# Antibody side chains at a mixed polar and nonpolar site on a DUF6968 protein

The site considered here, on a DUF6968 domain-containing protein from Phenylobacterium, intersperses nonpolar side chains with charged ones across helices, strands and loops. An antibody Fv must cover the nonpolar surface without burying charges that lack a partner. All structures and outcomes below are computational predictions, and real binding may differ.

Target sequence: MTIIAEQTLDLSFTSDKLAARLFAPEQKDEETWVCRFEIGAPINESLDAQGVSSLQALALALKSLSAALYSSELYRNGQLGAFGEFNGYLGIPAPGIFKDIAPFTF

Starting Fv: VH: QITLKESGPTLVKPTQTLTLTCTFSGFSLTSFLIAVSWIRQPPGKALEWLALIYSSGLTFNNPSLKSRLTVTKDTSKNQVVLTMTNMDPVDTATYYCARLTLFFHFDYWGQGTLVTVSS VL: DIQMTQSPSSLSTSVGDRVTITCRASQGIGTSVAWYQQKPGKAPKLLIYEAVVRASGVASRFSGSGSGTDFTFTISSLQPEDVATYFCQQTGKLPQTFGQGTKLEIK

A model of the two together, with the target as the first chain:
């Protein structure tokens, strides 16, 4: 599987970085495309998003990756940041419902 | 495969507290990608979202019922518990638990349990 | 709270017919809509999410469309097993809210 995008994220309690990766969409059958994301330690989560086209699968994978980061315990505890900042923005847009429930304004 | 099942009393008197347990299998509430939610359906009426709980223990309750609802989990038993205080006949409904995805839809539902509130 | 207004409330049609059900949100919600099928005495079953994406294992005759405030659910060729109540759900804001449902019957 080919990585097509990556962002490293900051952790407030270590100099180690957390990697978030998005992979190239792949056709799984005649009606289904899948696009995977992976989030590294300490979160250690992955998901295959599905769509009816490669573009849709990619868009839903990105939305799911964003939702996973913004809903994480690390984020909600103020321990997850981006670009050296812990101000609530992780460098990618949050889905609207997660902005409504975020513990930060951003 | 993935299943959820509601259990608890089917008849409750007005003012009593309802406690329902959701027991699920085929997934664990250890991934932050997943939450469990409670939804009810009064007879012949639309579904109403009640509450949700994430693996972290983070909960959100429907504001219209906020102080009446408590949701807790027991991760080792694959259980989520709904507690609803001060039951009233208008709370008569089928109560469902369901698995909530990151897109806030429910991909797997329990069969539901009818709770009747009457004196 | 976002109100979901669903129409029609009931529909009676023939096997093989095209079925169209609509939902309108009281404010814009992008593509944050899901559609469910509920047969009598059974739990709801997810068919469509994010307005257009078929859930795993859902037949291709079921489809969804729309964005913003106006959403459409379509069964391209009605089958006997499709007799059920169908309803939409907005997934864009808490509290999540549902349409009242459309009862679908076969003539």
């Amino acid at each position: 599987m080919t990585i097509i995008a990556e962002q490293t994220l900051d952790l407030s309690f270590t100099s180690d970085k957390l990697a978030a990766r998005l992979f190239a969409p792949e056709q799984k059958d005649e009606e289904t495309w899948v696009c995977r994301f992976e989030i590294g330690a300490p979160i250690n989560e992955s998901l295959d998003a599905q769509g009816v086209s490669s573009l849709q699968a990619l868009a839903l994978a990105l939305k799911s990756l964003s939702a996973a980061l913004y809903s994480s315990e690390l984020y909600r505890n103020g321990q997850l940041g981006a670009f050296g900042e812990f101000n609530g923005y992780l460098g990618i847009p949050a889905p609207g419902i997660f902005k409504d429930i975020a513990p930060f304004t951003f | 495969q993935i299943t959820l099942k509601e259990s608890g009393p089917t008849l409750v008197k007005p003012t009593q507290t309802l406690t329902l347990t959701c027991t699920f299998s085929g997934f664990s509430l250890t991934s932050f990608l997943i939450a469990v939610s409670w939804i009810r359906q009064p007879p012949g009426k639309a579904l109403e979202w009640l509450a949700l709980i994430y693996s972290s223990g983070l909960t959100f309750n429907n504001p219209s019922l906020k102080s009446r609802l408590t949701v807790t989990k027991d991760t080792s038993k694959n259980q989520v518990v709904l507690t609803m205080t001060n039951m009233d006949p208008v709370d008569t409904a089928t109560y469902y638990c369901a698995r909530l995805t990151l897109f806030f839809h429910f991909d797997y539902w329990g069969q539901g349990t009818l709770v009747t509130v009457s004196s | 709270d976002i109100q979901m207004t669903q129409s029609p409330s009931s529909l009676s049609t023939s096997v093989g017919d095209r079925v169209t059900i609509t939902c309108r949100a009281s404010q814009g919600i992008g593509t944050s809509v899901a559609w469910y099928q509920q047969k009598p005495g059974k739990a709801p079953k997810l068919l469509i999410y994010e307005a257009v994406v078929r859930a795993s294992g859902v037949a291709s005759r079921f489809s969804g469309s729309g964005s913003g405030t106006d959403f459409t659910f379509t069964i391209s060729s009605l089958q006997p097993e499709d007799v059920a109540t169908y309803f939409c759900q907005q997934t864009g804001k808490l509290p999540q809210t549902f349409g009242q449902g459309t009862k679908l019957e076969i003539k």

Numbering is sequential along each chain and follows no antibody scheme. Antibody residues are marked VH or VL; all others belong to the target. Each mutant is compared with the working design, the best sequence up to that point.

## 1. VH p.Phe104Tyr / VL p.Tyr49Phe

VH Phe104 in CDR-H3 rests against target Ile97 and Phe98, while the framework residue VL Tyr49 grazes Gln50. With a hydroxyl added to the first ring and removed from the second, the mutant is predicted to bind far worse and is set aside. No reliable binding geometry emerges, and this comparison cannot separate the substitutions.

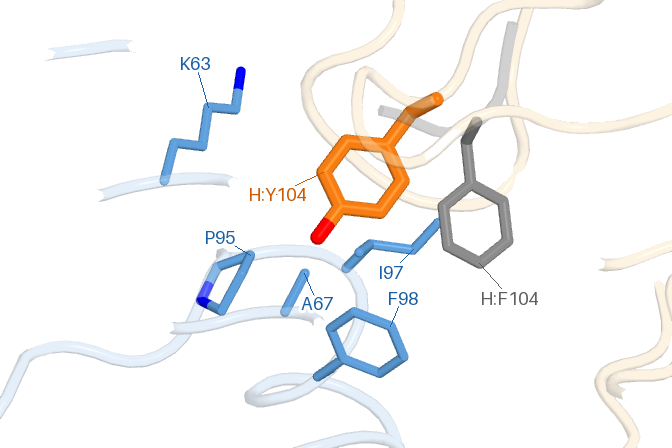
VH p.Phe104Tyr, with the old side chain in gray, the new one in orange, and target Lys63, Ala67, Pro95, Ile97 and Phe98 in blue. Here and below, any dashes link polar atoms that lie close in one sampled model; only those that persist from model to model count as bonds in the text.

## 2. VL p.Gly92Ser

In CDR-L3, VL Gly92 makes only glancing contact with target Gly96 and Ile97. Serine is computed to be about neutral, so glycine stays. The new side chain merely brushes Ile97, probably too lightly to matter.

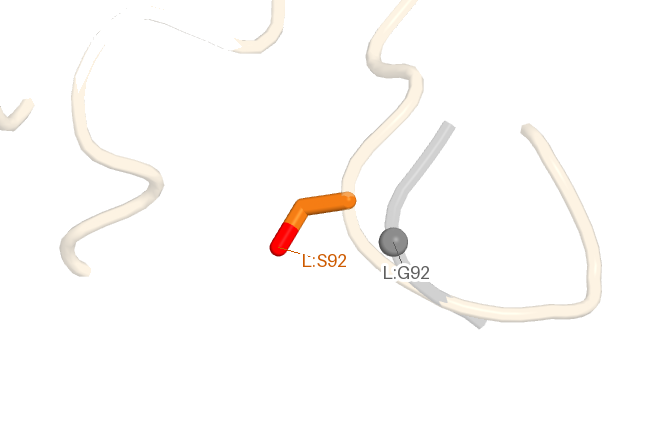
VL p.Gly92Ser, with no target residue near enough to be drawn.

## 3. VL p.Lys93Leu

The neighboring VL Lys93 lies just within reach of target Ile97 and Asp100. The leucine mutant is expected to be a stronger binder and becomes the working design.

Leucine settles against Gly96, suggesting that an uncharged side chain suits this largely nonpolar loop. Elsewhere, VH Ser56 gains contact with Ser72 and hydrogen bonds to Arg76 and the Ser71 backbone, while VH Leu58 leaves Arg76 and VH Phe103 leaves Lys63. Part of the benefit may therefore be indirect.

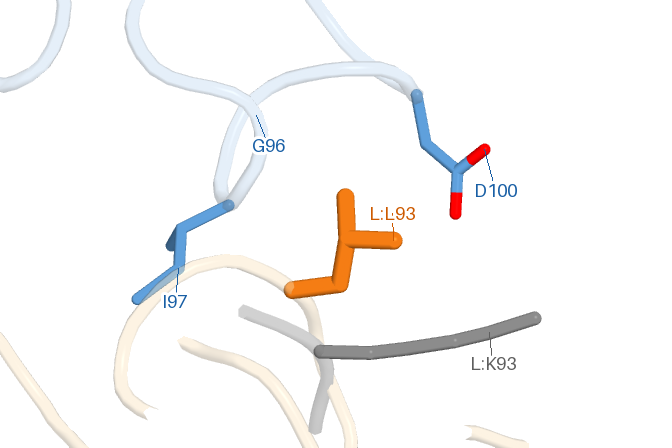
VL p.Lys93Leu beside target Gly96, Ile97 and Asp100.

## 4. VH p.Phe104Tyr

VH Phe104 now sits among target Ala67, Pro95, Ile97 and Phe98. Tyrosine, introduced alone this time, is far inferior by the score and is rejected. The complex cannot be modelled with confidence. Burying a hydroxyl in this nonpolar pocket is probably costly, which could also account for mutant 1.

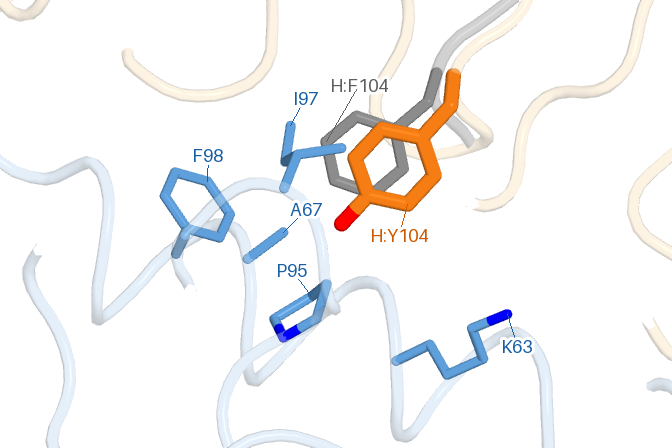
VH p.Phe104Tyr among target Lys63, Ala67, Pro95, Ile97 and Phe98.

## 5. VH p.Phe104Gly

Glycine removes the same ring from its place against target Ala67, Pro95, Ile97 and Phe98. The substitution is computed to be highly unfavorable, and phenylalanine is retained. Again there is no dependable structure to inspect, but glycine would leave the pocket empty and could loosen CDR-H3. Together with the tyrosine result, this suggests a need for bulk without polarity.

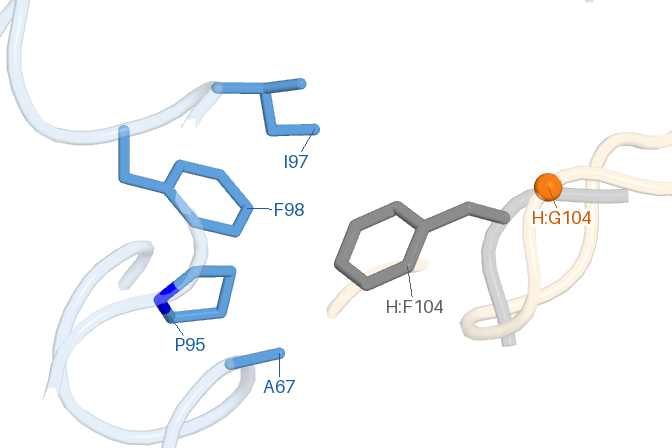
VH p.Phe104Gly with target Ala67, Pro95, Ile97 and Phe98.

## 6. VH p.Phe60Arg

VH Phe60 in CDR-H2 leans on target Phe98. With arginine here, the Fv is expected to be a much weaker binder, and the working design stands. The mutant's placement on the target is uncertain. A plausible cause is the exchange of an aromatic contact for a charge beside the nonpolar loop.

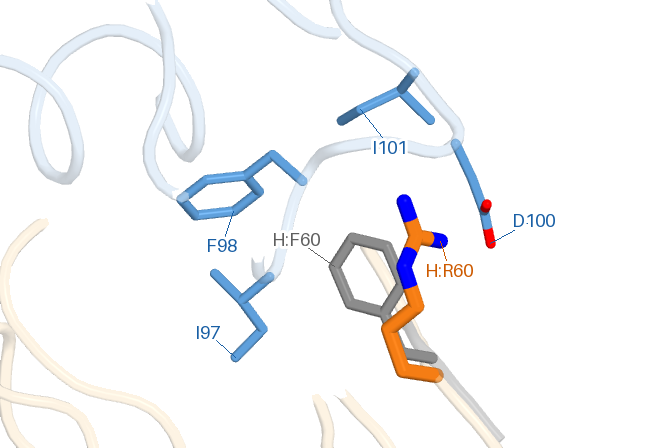
VH p.Phe60Arg near target Ile97, Phe98, Asp100 and Ile101.

## 7. VH p.Leu33Thr

VH Leu33 in CDR-H1 touches target strand residues Phe37, Glu45 and Leu47. The threonine mutant is predicted to bind about equally well and is not carried forward.

Threonine hydrogen bonds to Glu45 and contacts Ala68, but no longer reaches Phe37 or Leu47. Amid other contact shifts, the new polar interaction may offset the lost nonpolar surface.

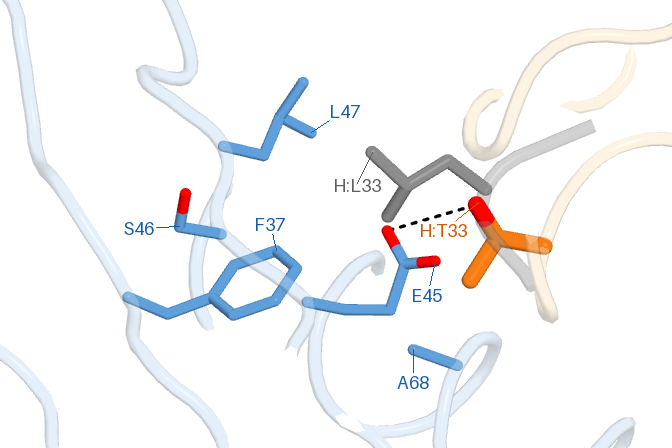
VH p.Leu33Thr facing target Phe37, Glu45, Leu47 and Ala68.

## 8. VL p.Glu50Met / VL p.Arg54Asn

In CDR-L2, VL Glu50 lies against target Leu60, and VL Arg54 forms a salt bridge with Glu31. Neutralizing both is computed to be strongly unfavorable, so neither substitution is kept. The prediction yields no trustworthy arrangement of the complex. Loss of the salt bridge may contribute, although neither substitution is tested alone.

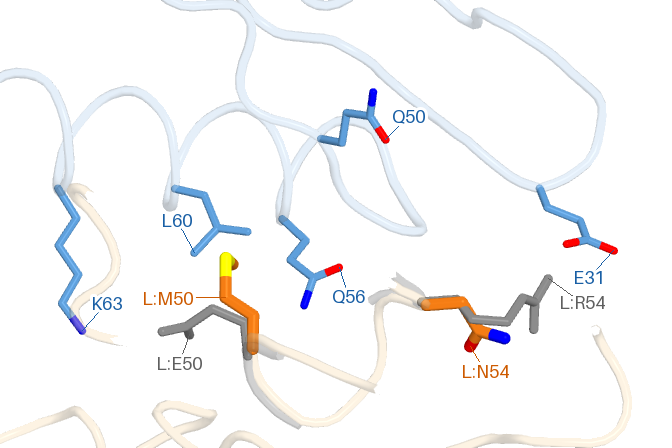
VL p.Glu50Met / VL p.Arg54Asn laid onto the earlier design's pose, with target Glu31, Gln50, Gln56, Leu60 and Lys63.

## 9. VH p.Phe32Val

VH Phe32 in CDR-H1 contacts target Ile43, Glu45 and Ser72, and its backbone hydrogen bonds to Glu45. Valine is far superior by the score and enters the working design.

The smaller residue keeps those neighbors and adds Ala68, though the backbone bond disappears. VL also loses some contact with Ile97 and a hydrogen bond to Lys63. A compact, branched side chain may fit better between the target's strand and helix, but the contacts alone do not explain so large a gain.

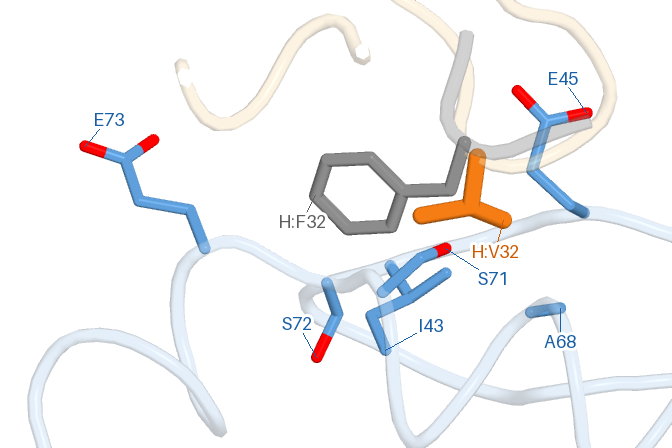
VH p.Phe32Val among target Ile43, Glu45, Ala68 and Ser72.

## 10. VH p.Leu33Glu

VH Leu33 now rests on target Glu45. The glutamate mutant is predicted to bind much worse, and leucine remains. The new carboxylate lies close to that of Glu45, and their repulsion probably outweighs contacts gained elsewhere. Since threonine is tolerated in mutant 7, the likely problem is negative charge rather than polarity.

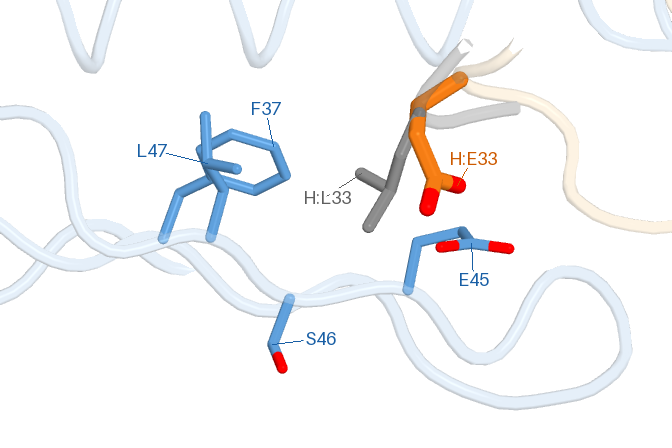
VH p.Leu33Glu opposite target Phe37, Glu45, Ser46 and Leu47.

## 11. VL p.Gly92Asp / VL p.Gln96Leu

Both CDR-L3 residues are peripheral: VL Gly92 skims target Gly96 and Ile97, and VL Gln96 skims Ile97. The pair is computed to be favorable, and both substitutions are carried forward.

The new residues touch the target just as lightly, while VH Leu33 regains Phe37. The local contacts offer no explanation, and neither substitution can be credited alone.

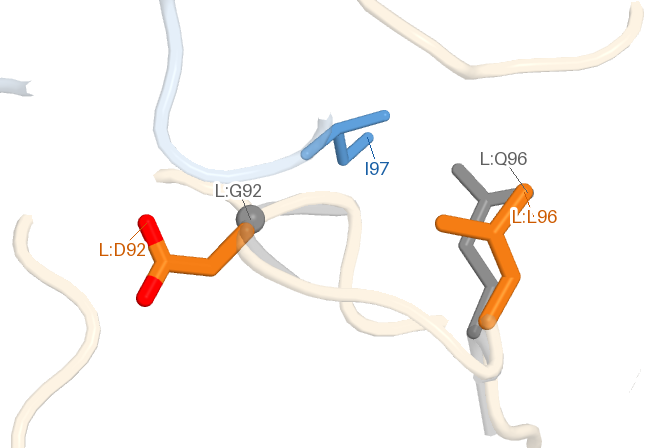
VL p.Gly92Asp / VL p.Gln96Leu near target Ile97.

## 12. VH p.Leu58Tyr

VH Leu58 in CDR-H2 spans target Ser71 and Ile101. Tyrosine is roughly equivalent by the score, leaving the working design unchanged. The ring preserves these contacts and extends to Arg76, so there appears to be room for extra bulk but little reward for it.

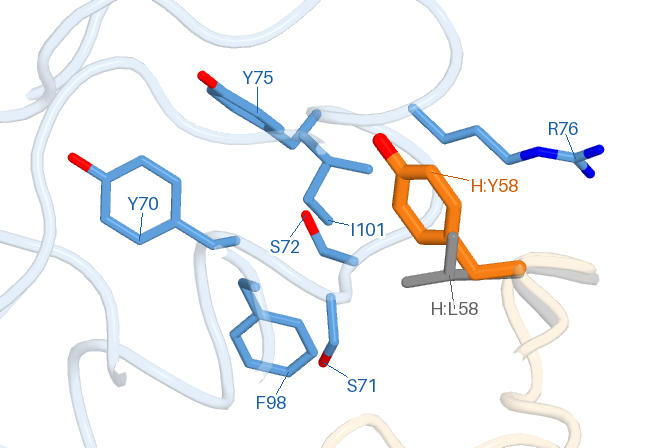
VH p.Leu58Tyr with target residues including Ser71, Arg76, Phe98 and Ile101.

## 13. VH p.Leu102Met

VH Leu102 in CDR-H3 nestles between target Phe37 and helix residues Ser64, Ala67 and Ala68. The methionine mutant is expected to be a weaker binder and is dropped.

Methionine keeps the helix contacts but trades Phe37 for Leu47, and VH Phe104 loses Ala67. The flexible, unbranched chain probably fills this hollow less snugly than leucine.

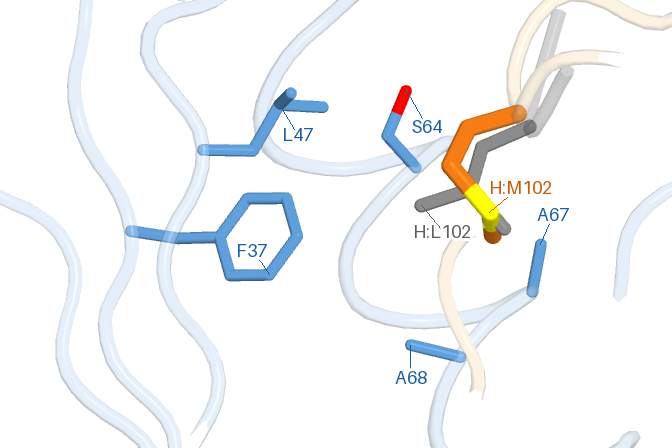
VH p.Leu102Met among target Phe37, Leu47, Ser64, Ala67 and Ala68.

## 14. VH p.Phe103Leu

VH Phe103 in CDR-H3 covers target Leu47, Ala49, Leu60 and Ser64. With leucine, the Fv is predicted to bind better, and the substitution is adopted.

Leucine touches only Leu60 and Lys63, but VL Glu50 recovers the salt bridge to Lys63 seen in the starting design. The smaller side chain may let the lysine reach its partner, more than repaying the lost coverage.

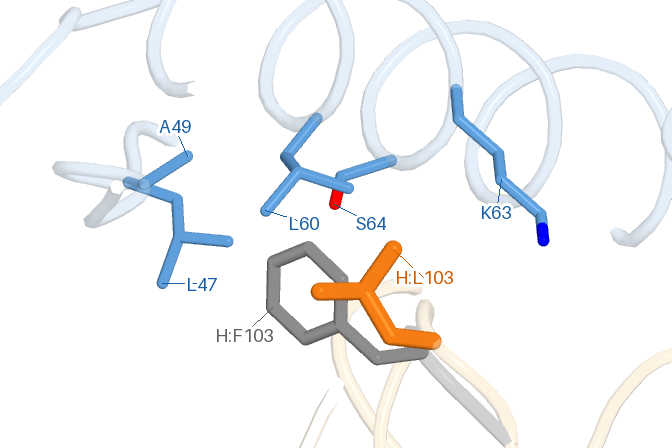
VH p.Phe103Leu beside target Leu47, Ala49, Leu60, Lys63 and Ser64.

## 15. VH p.Gly57Asp

The backbone of VH Gly57 in CDR-H2 hydrogen bonds to target Arg76. Aspartate is computed to make little difference and is not adopted. Despite its opposite charge, it forms no salt bridge and only grazes Arg76, and the backbone bond is lost. Longer-range attraction may compensate.

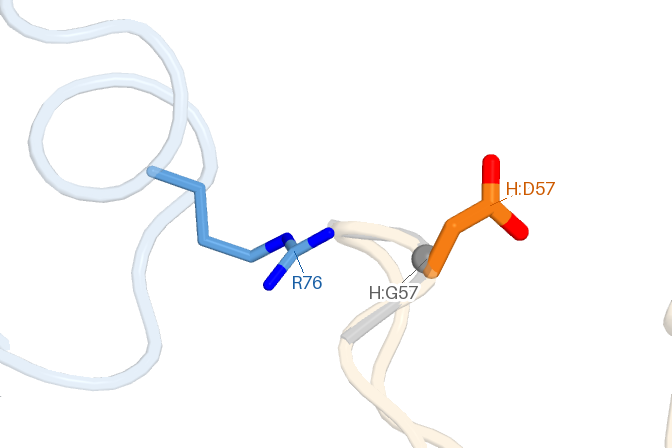
VH p.Gly57Asp next to target Arg76.

## The resulting design

Mutant 14 is the best overall and is predicted to bind far better than the starting Fv. It carries VH p.Phe32Val / VH p.Phe103Leu / VL p.Gly92Asp / VL p.Lys93Leu / VL p.Gln96Leu.

Final Fv: VH: QITLKESGPTLVKPTQTLTLTCTFSGFSLTSVLIAVSWIRQPPGKALEWLALIYSSGLTFNNPSLKSRLTVTKDTSKNQVVLTMTNMDPVDTATYYCARLTLLFHFDYWGQGTLVTVSS VL: DIQMTQSPSSLSTSVGDRVTITCRASQGIGTSVAWYQQKPGKAPKLLIYEAVVRASGVASRFSGSGSGTDFTFTISSLQPEDVATYFCQQTDLLPLTFGQGTKLEIK

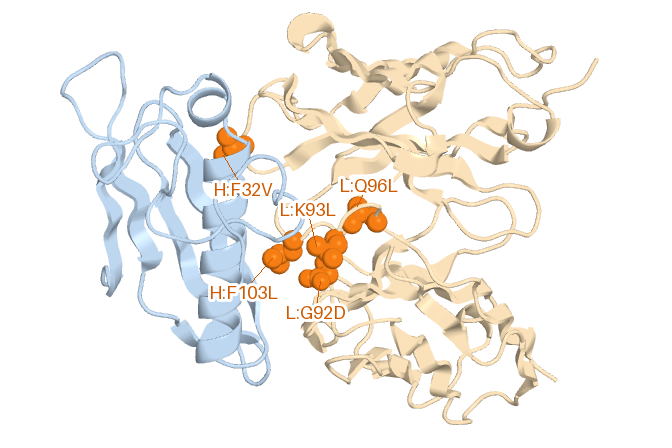
The whole final complex, with the target in pale blue, the Fv in pale orange, and side chains that differ from the start as orange spheres.

## What the target wants from a binder

The predictions favor a closely fitted nonpolar core. VH Phe104 fills the pocket between target Ala67 and the loop from Pro95 to Phe98, with VH Phe60, VL Leu93 and VL Leu94 also lining that loop. Against the helix and adjacent strands, branched aliphatic residues are preferred: valine over phenylalanine at VH 32, leucine over methionine at VH 102, and leucine over phenylalanine at VH 103.

Around this core, the favored model gives target charges a partner. VH Ser31 hydrogen bonds to Glu45, the backbones of VH Ser56 and VH Gly57 meet Arg76, VL Glu50 and VL Ser32 engage Lys63, and VL Arg54 pairs with Glu31. There is some latitude for threonine at VH 33, aspartate at VH 57 and tyrosine at VH 58.

The predictions argue against adding a hydroxyl or removing the ring at VH 104, placing arginine at VH 60, setting an acidic residue at VH 33 opposite target Glu45, and removing the charges at VL 50 and VL 54 together.